# Designing a nanobody against a ThiamineS protein

The target is a ThiamineS protein from Methanococcales, or possibly one domain of it.

Target sequence: MDLTIKFFAKCREDFGEGLKISIDLDEVSILKLIEILENDYNLQLKEDFENGKIIVSKDFEIVSSNDVIDKNSEIGIYPPVSGG

Starting nanobody: DVQLVESGGGLVNPGGSLRLSCAASGRTSSIIAMGWFRQAPGKEREFVVAINTRGGTADAVSLEGRFTISRDNAKNTVYLQINSLRPEDTAVYYCASMLRGSSGSYIRPGGYSYWGQGTLVTVSS

A model of the two together, with the target as the first chain:
């Protein structure tokens, strides 16, 4: 499946605007995607994801580690919202 | 000690296509990814596309999928197919290699240790 990864705010400064990747899988969990991005694309995201320092969206909806991606999707990666 | 040689640049009409080549030689066994970057006059180097040794690819989002990377492992060569060329694609295109042990991002120039001399692509208006 093909995924579009976009980085926002501070994440965009750290990692760039984004990238489009191809994953030869029919489905992937959010946690597995983070591992793929870190291990295969050198995007150092796992520690921050596990510590709540980044938020992930799938097709503009916030998702968690156990959620599954099973079709071509847009994945957003954000820092957490500051208190208001 | 990796040497990268780009070729295939030239003058092309808008809407046209080009295929660039990047041949790697030297200590190529340490390469974990090869990528293409471009630099227009007065601009910083911009990520275009990369491919890793496992065949995974990454494309710049802003380029709308018009840029495709492929690899011939037997020749240690990567290719950049550029379709639907536009005047804003005019730039020097650089091939770069990322080595084992790099902690840099695929989409940042700093992750790549060796660079080619570049090949100029000019899209006429």
């Amino acid at each position: 499946m093909d995924l579009t990864i976009k980085f926002f705010a501070k994440c965009r400064e750290d990692f760039g605007e984004g990238l489009k990747i191809s994953i030869d899988l029919d489905e992937v969990s959010i946690l597995k995607l983070i591992e793929i991005l870190e291990n295969d694309y050198n995007l150092q995201l796992k520690e921050d994801f596990e510590n709540g320092k980044i938020i992930v969206s799938k097709d503009f909806e916030i998702v968690s580690s156990n959620d599954v991606i099973d079709k071509n999707s847009e994945i957003g990666i954000y820092p957490p919202v500051s208190g208001g | 000690d990796v040497q990268l040689v780009e070729s295939g640049g030239g003058l092309v009409n808008p809407g046209g296509s080009l295929r660039l080549s990047c041949a790697a030689s030297g200590r190529t066994s340490s390469i974990i990814a090869m990528g293409w970057f471009r630099q227009a006059p007065g601009k910083e180097r911009e990520f275009v596309v990369a491919i890793n040794t496992r065949g995974g690819t990454a494309d710049a989002v802003s380029l709308e999928g018009r840029f495709t990377i492929s690899r011939d492992n037997a020749k240690n060569t990567v290719y950049l197919q550029i379709n639907s060329l536009r005047p804003e694609d005019t730039a020097v295109y650089y091939c770069a290699s990322m080595l084992r042990g790099s902690s840099g991002s695929y989409i940042r120039p700093g992750g790549y240790s060796y660079w080619g001399q570049g090949t100029l692509v000019t899209v006429s208006s």

The site includes helical residues E13 to F15, D40 and Y41, strand residues such as G18 to I21, and loop residues G16, E17 and N42 to Q44. Numbering runs sequentially along each chain, without an antibody numbering scheme.

All structures and binding outcomes here are computed predictions, not measurements. Each candidate mutates the incumbent, the best nanobody so far, and is compared with it.

## Candidate 1

Problem: What does N52D, in CDR2, do to binding?

Solution: It is predicted to weaken binding and is discarded. N52 hydrogen-bonds to the backbone of target D40, whereas D52 cannot be placed reliably. Aspartate lacks asparagine's hydrogen-bond donor and brings negative charge near an acidic residue, either of which could explain the loss.

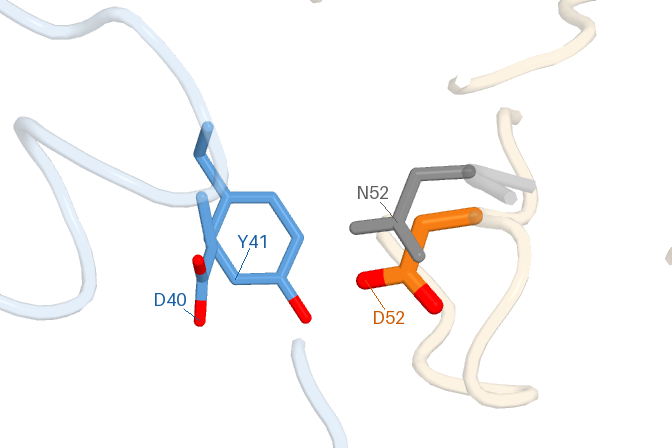
N52D beside target D40 and Y41, with the old side chain gray, the new one orange and target residues blue. Only one of the repeated predictions is pictured each time, with dashes for its possible hydrogen bonds; the text follows the consensus of the predictions, so the two can differ.

## Candidate 2

Problem: How does I107R, in CDR3, compare with the incumbent?

Solution: This candidate is expected to be a weaker binder and is dropped. I107 rests against target F15, G16 and L19, while the arginine's placement is uncertain. This largely nonpolar patch probably suits a compact hydrocarbon better than a long, charged side chain.

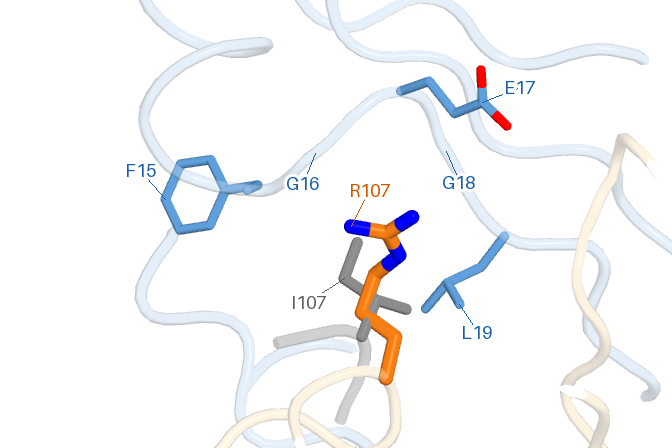
I107R with target residues F15 to L19.

## Candidate 3

Problem: What follows from G104E, in CDR3?

Solution: Predicted binding is essentially unchanged, so the incumbent stays. E104 keeps glycine's hydrogen bond to target N42, which uses the binder's backbone and needs no side chain. Binder I107 loses contact with target L19, at no evident cost.

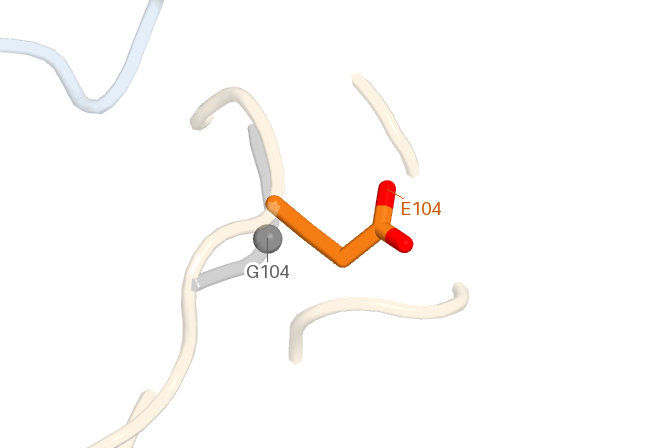
G104E, with no target residue near enough to be drawn.

## Candidate 4

Problem: What is the effect of S103M, in CDR3?

Solution: It is predicted to leave binding about level and is not kept. Serine only grazes target N42 and Q44, and methionine only grazes N42. The longer side chain apparently finds little surface to cover.

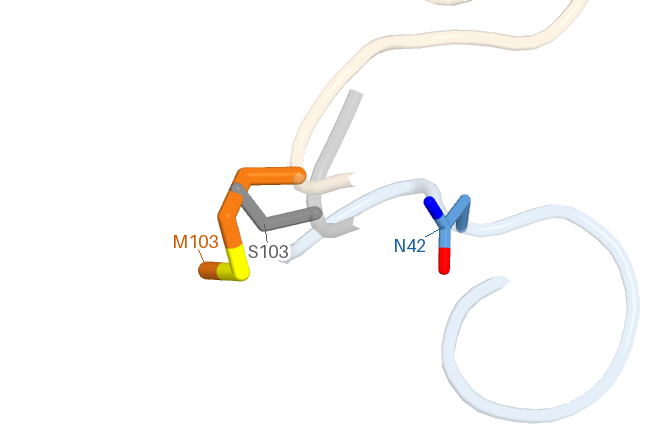
S103M near target N42.

## Candidate 5

Problem: How does G104R, in CDR3, fare?

Solution: A binder of similar strength is expected, and the incumbent remains. The modelled arrangement of R104 is unreliable, so it is unclear whether glycine's backbone bond to target N42 survives. Neither charge has offered an advantage here.

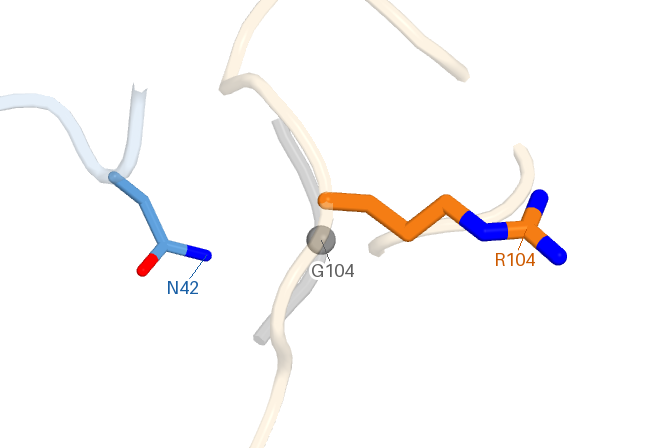
G104R near target N42.

## Candidate 6

Problem: What happens when S102T adds a methyl group in CDR3?

Solution: Little change in binding is predicted, and the mutation is set aside. S102 bonds to target N42 through its backbone. Threonine could in principle do the same, but its position is too uncertain to tell.

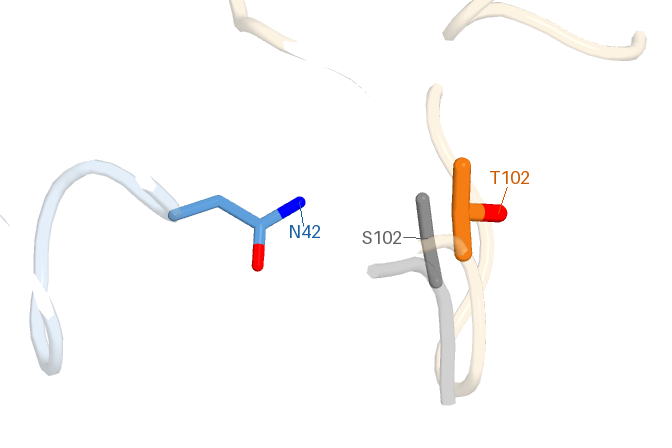
S102T beside target N42.

## Candidate 7

Problem: What does S103V, in CDR3, do?

Solution: Binding is predicted to hold steady, so the incumbent stands. Like serine, valine just brushes target N42 and Q44. Binder M98 gains contact with N42 without evident benefit. Position 103 seems too peripheral for added hydrophobicity to matter.

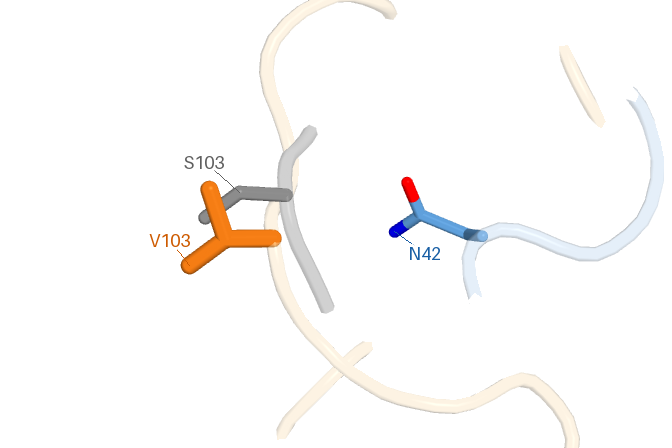
S103V near target N42.

## Candidate 8

Problem: How does G104H, in CDR3, affect binding?

Solution: It is expected to bind about as well as the incumbent and is not adopted. Histidine cannot be located with confidence, leaving the backbone bond to target N42 in doubt. The similar outcomes at 104 suggest that its side chain contributes little.

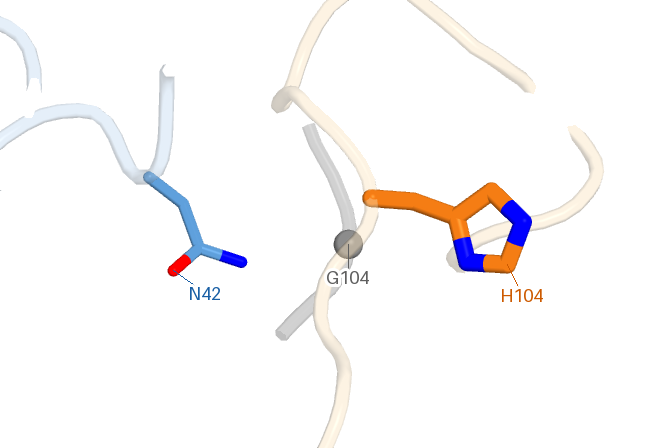
G104H near target N42.

## Candidate 9

Problem: What results from T57I, in CDR2?

Solution: It is predicted to strengthen binding greatly, and this candidate becomes the incumbent. T57 makes a backbone hydrogen bond to target Y41, whereas I57 only skims K20, I21, S22 and Y41.

Elsewhere, binder V61 gains contact with target E17, binder M98 meets N42, and binder S105 bonds to the F15 backbone. Binder Y106 loses its bond to the D40 backbone. Isoleucine's own light contacts do not explain the gain, which may reflect a resettling of the wider interface.

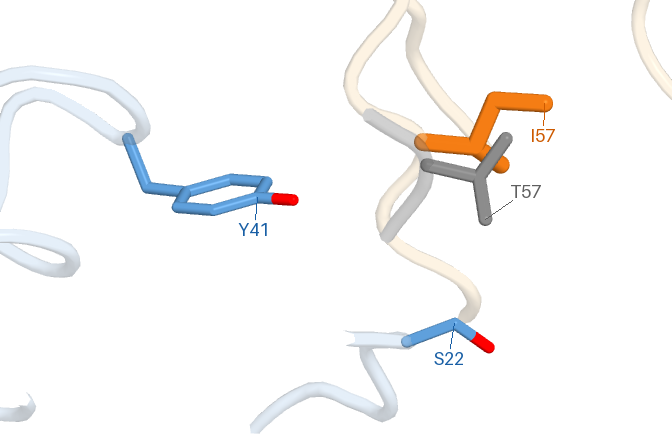
T57I with target S22 and Y41.

## Candidate 10

Problem: With T57I in place, what does R108G do in CDR3?

Solution: It is predicted to diminish binding sharply and is rejected. The incumbent's R108 hydrogen-bonds to the backbone of target R12 and E13, while G108 has no dependable placement. Removing the side chain probably costs an anchor and may loosen the loop.

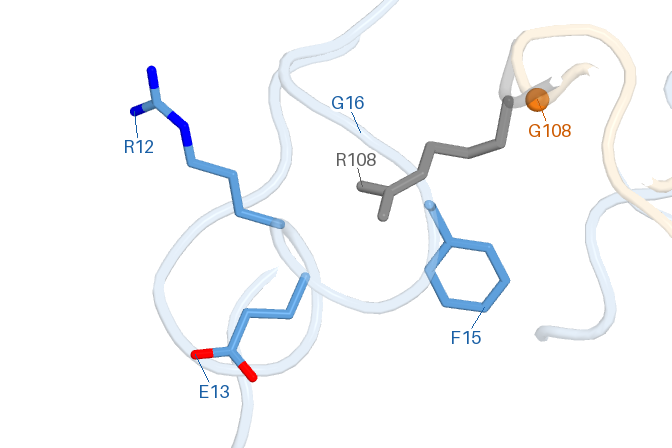
R108G with target R12, E13, F15 and G16.

## Candidate 11

Problem: How does R108L, at the same CDR3 position, compare?

Solution: This candidate is expected to be a stronger binder and takes over as incumbent. Leucine trades arginine's bonds to target R12 and E13 for packing against F15 and G16. Together with the glycine result, this suggests that 108 needs a side chain that engages the target, and that nonpolar contact serves better than those hydrogen bonds.

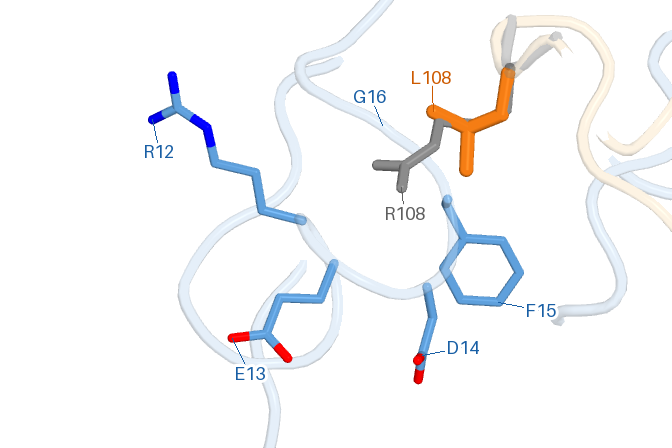
R108L with target residues R12 to G16.

## Candidate 12

Problem: What does A33I, in CDR1, do to the T57I/R108L incumbent?

Solution: It is predicted to weaken binding severely and is not kept. Alanine has no consistent target contact, and isoleucine reaches Y41 and N42 only faintly. Binder I107 also loses contact with target F7. In these surroundings, the added bulk may disturb neighboring loops while gaining little itself.

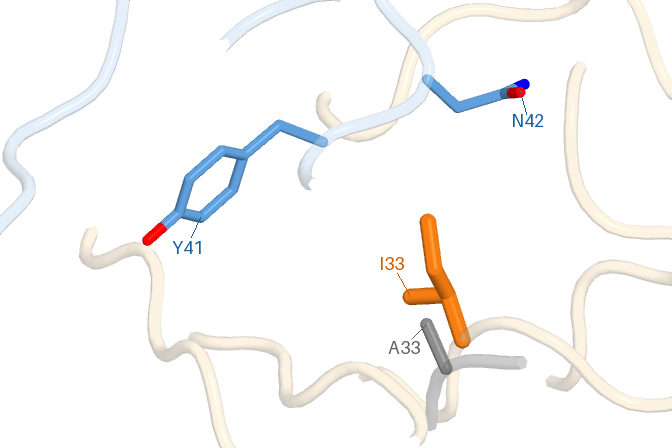
A33I near target Y41 and N42.

## Candidate 13

Problem: What happens when Y106F removes a hydroxyl group from CDR3?

Solution: The mutation is predicted to boost binding and joins the incumbent. Both rings lie against target Y41, so the contacts alone do not explain the difference. Tyrosine's bond to D40 disappears with T57I, so phenylalanine may spare the cost of burying an unpartnered hydroxyl.

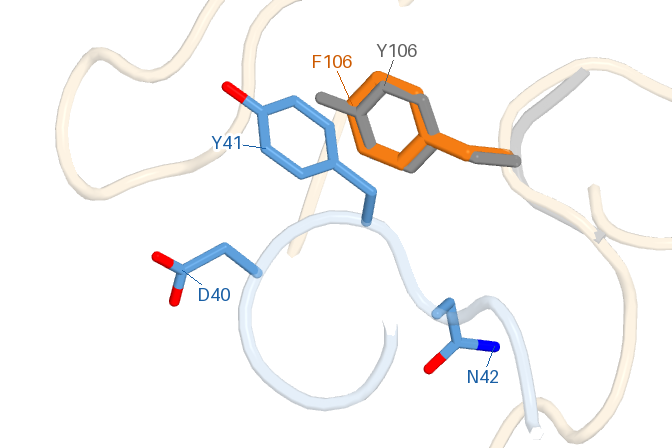
Y106F with target D40, Y41 and N42.

## Candidate 14

Problem: How does A33I/G56K/F106P, spanning all three CDRs, fare?

Solution: The combination is predicted to strengthen binding, and all three mutations carry forward. I33 now presses against target Y41, where alanine makes no stable contact. K56 lies along D40 and Y41, whereas glycine scarcely reaches Y41. P106 keeps phenylalanine's contact with Y41 and adds L43. Binder I107 loses contact with target F15.

The smaller proline may make room for I33, which would fit the poor result of A33I alongside Y106. Lysine's charge may also suit the acidic D40. No single mutation can be credited, since all arrive together.

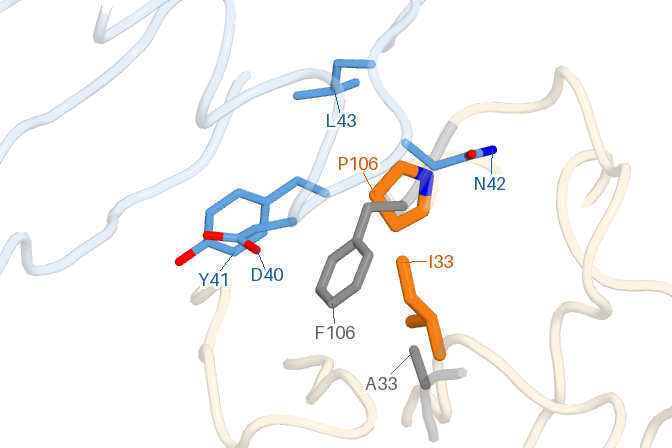
F106P and A33I with target D40, Y41, N42 and L43.

## Candidate 15

Problem: What is the effect of R54K, in CDR2?

Solution: No appreciable change in binding is predicted, so R54 stays. Lysine preserves the salt bridge with target D40, suggesting that either positive side chain can serve. Binder I32 gains contact with target N42, without a clear payoff.

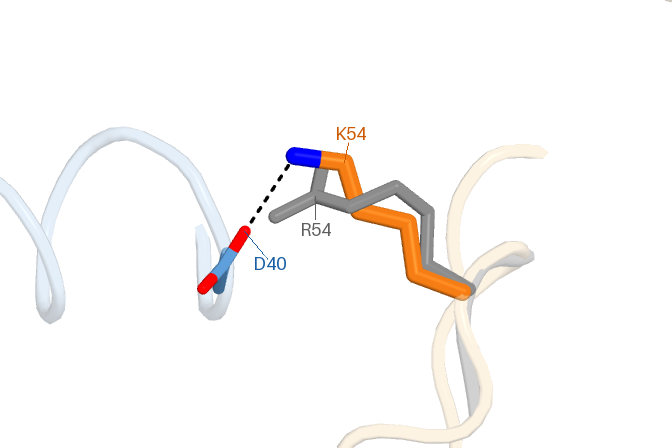
R54K beside target D40.

## Candidate 16

Problem: How does N52S/I107K/L108G, in CDR2 and CDR3, compare?

Solution: A much weaker binder is expected, and the incumbent is retained. In the incumbent, N52 bonds to the target's D40 backbone, I107 covers G16, G18 and L19, and L108 covers F15 and G16. None of the replacements can be positioned reliably. Their effects cannot be separated, although the charge at 107 and glycine at 108 echo candidates 2 and 10.

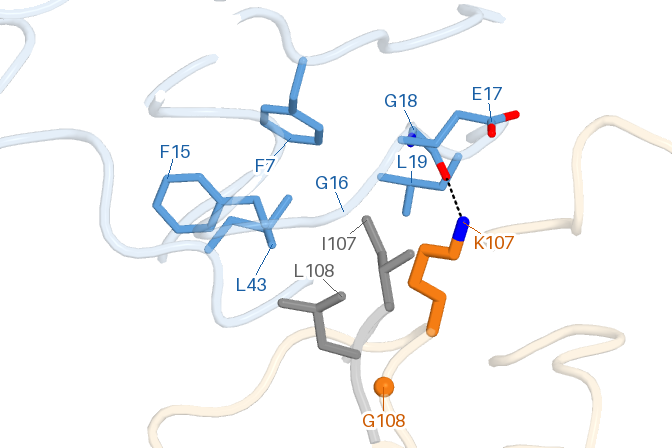
I107K and L108G with target F7, F15 to L19, and L43.

## The resulting design

The best design is candidate 14, which carries A33I/G56K/T57I/Y106P/R108L relative to the start. It is expected to be a far stronger binder than the starting nanobody, and its interface is modelled with confidence.

Final sequence: DVQLVESGGGLVNPGGSLRLSCAASGRTSSIIIMGWFRQAPGKEREFVVAINTRGKIADAVSLEGRFTISRDNAKNTVYLQINSLRPEDTAVYYCASMLRGSSGSPILPGGYSYWGQGTLVTVSS

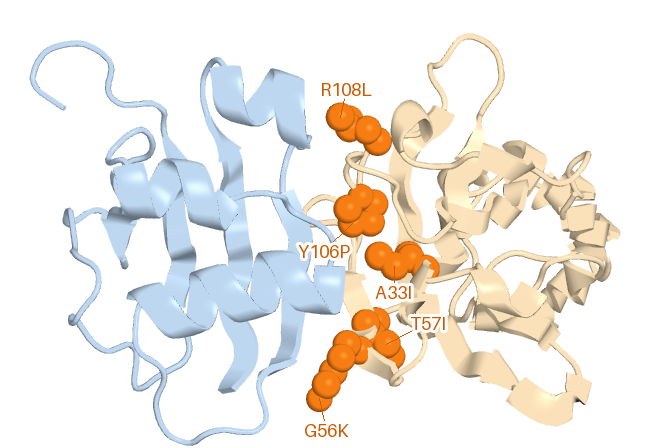
The whole final complex, with the target pale blue, the binder pale orange and side chains that differ from the start as orange spheres.

## What this target wants from a binder

The predictions favor nonpolar packing on two patches. Target Y41 is surrounded by binder I33, K56, A58 and P106, with P106 also reaching L43. Target F15 to L19 is covered by binder A58, framework residue V61, and S105, I107 and L108. Aliphatic side chains are preferred at 107 and 108, and isoleucine over threonine at 57. At 106, phenylalanine is favored over tyrosine, while proline is supported only together with I33 and K56.

Around target D40, the predictions favor asparagine at binder position 52 and accept either arginine or lysine at 54. The binder's backbone supplies further hydrogen bonds, from I57 to target Y41, D59 to K20, and S102 and G104 to N42. The side chains tried at 102 to 104 bring no predicted gain.

The predictions argue against aspartate at 52, positive charge at 107, glycine at 108, and isoleucine at 33 without accompanying changes.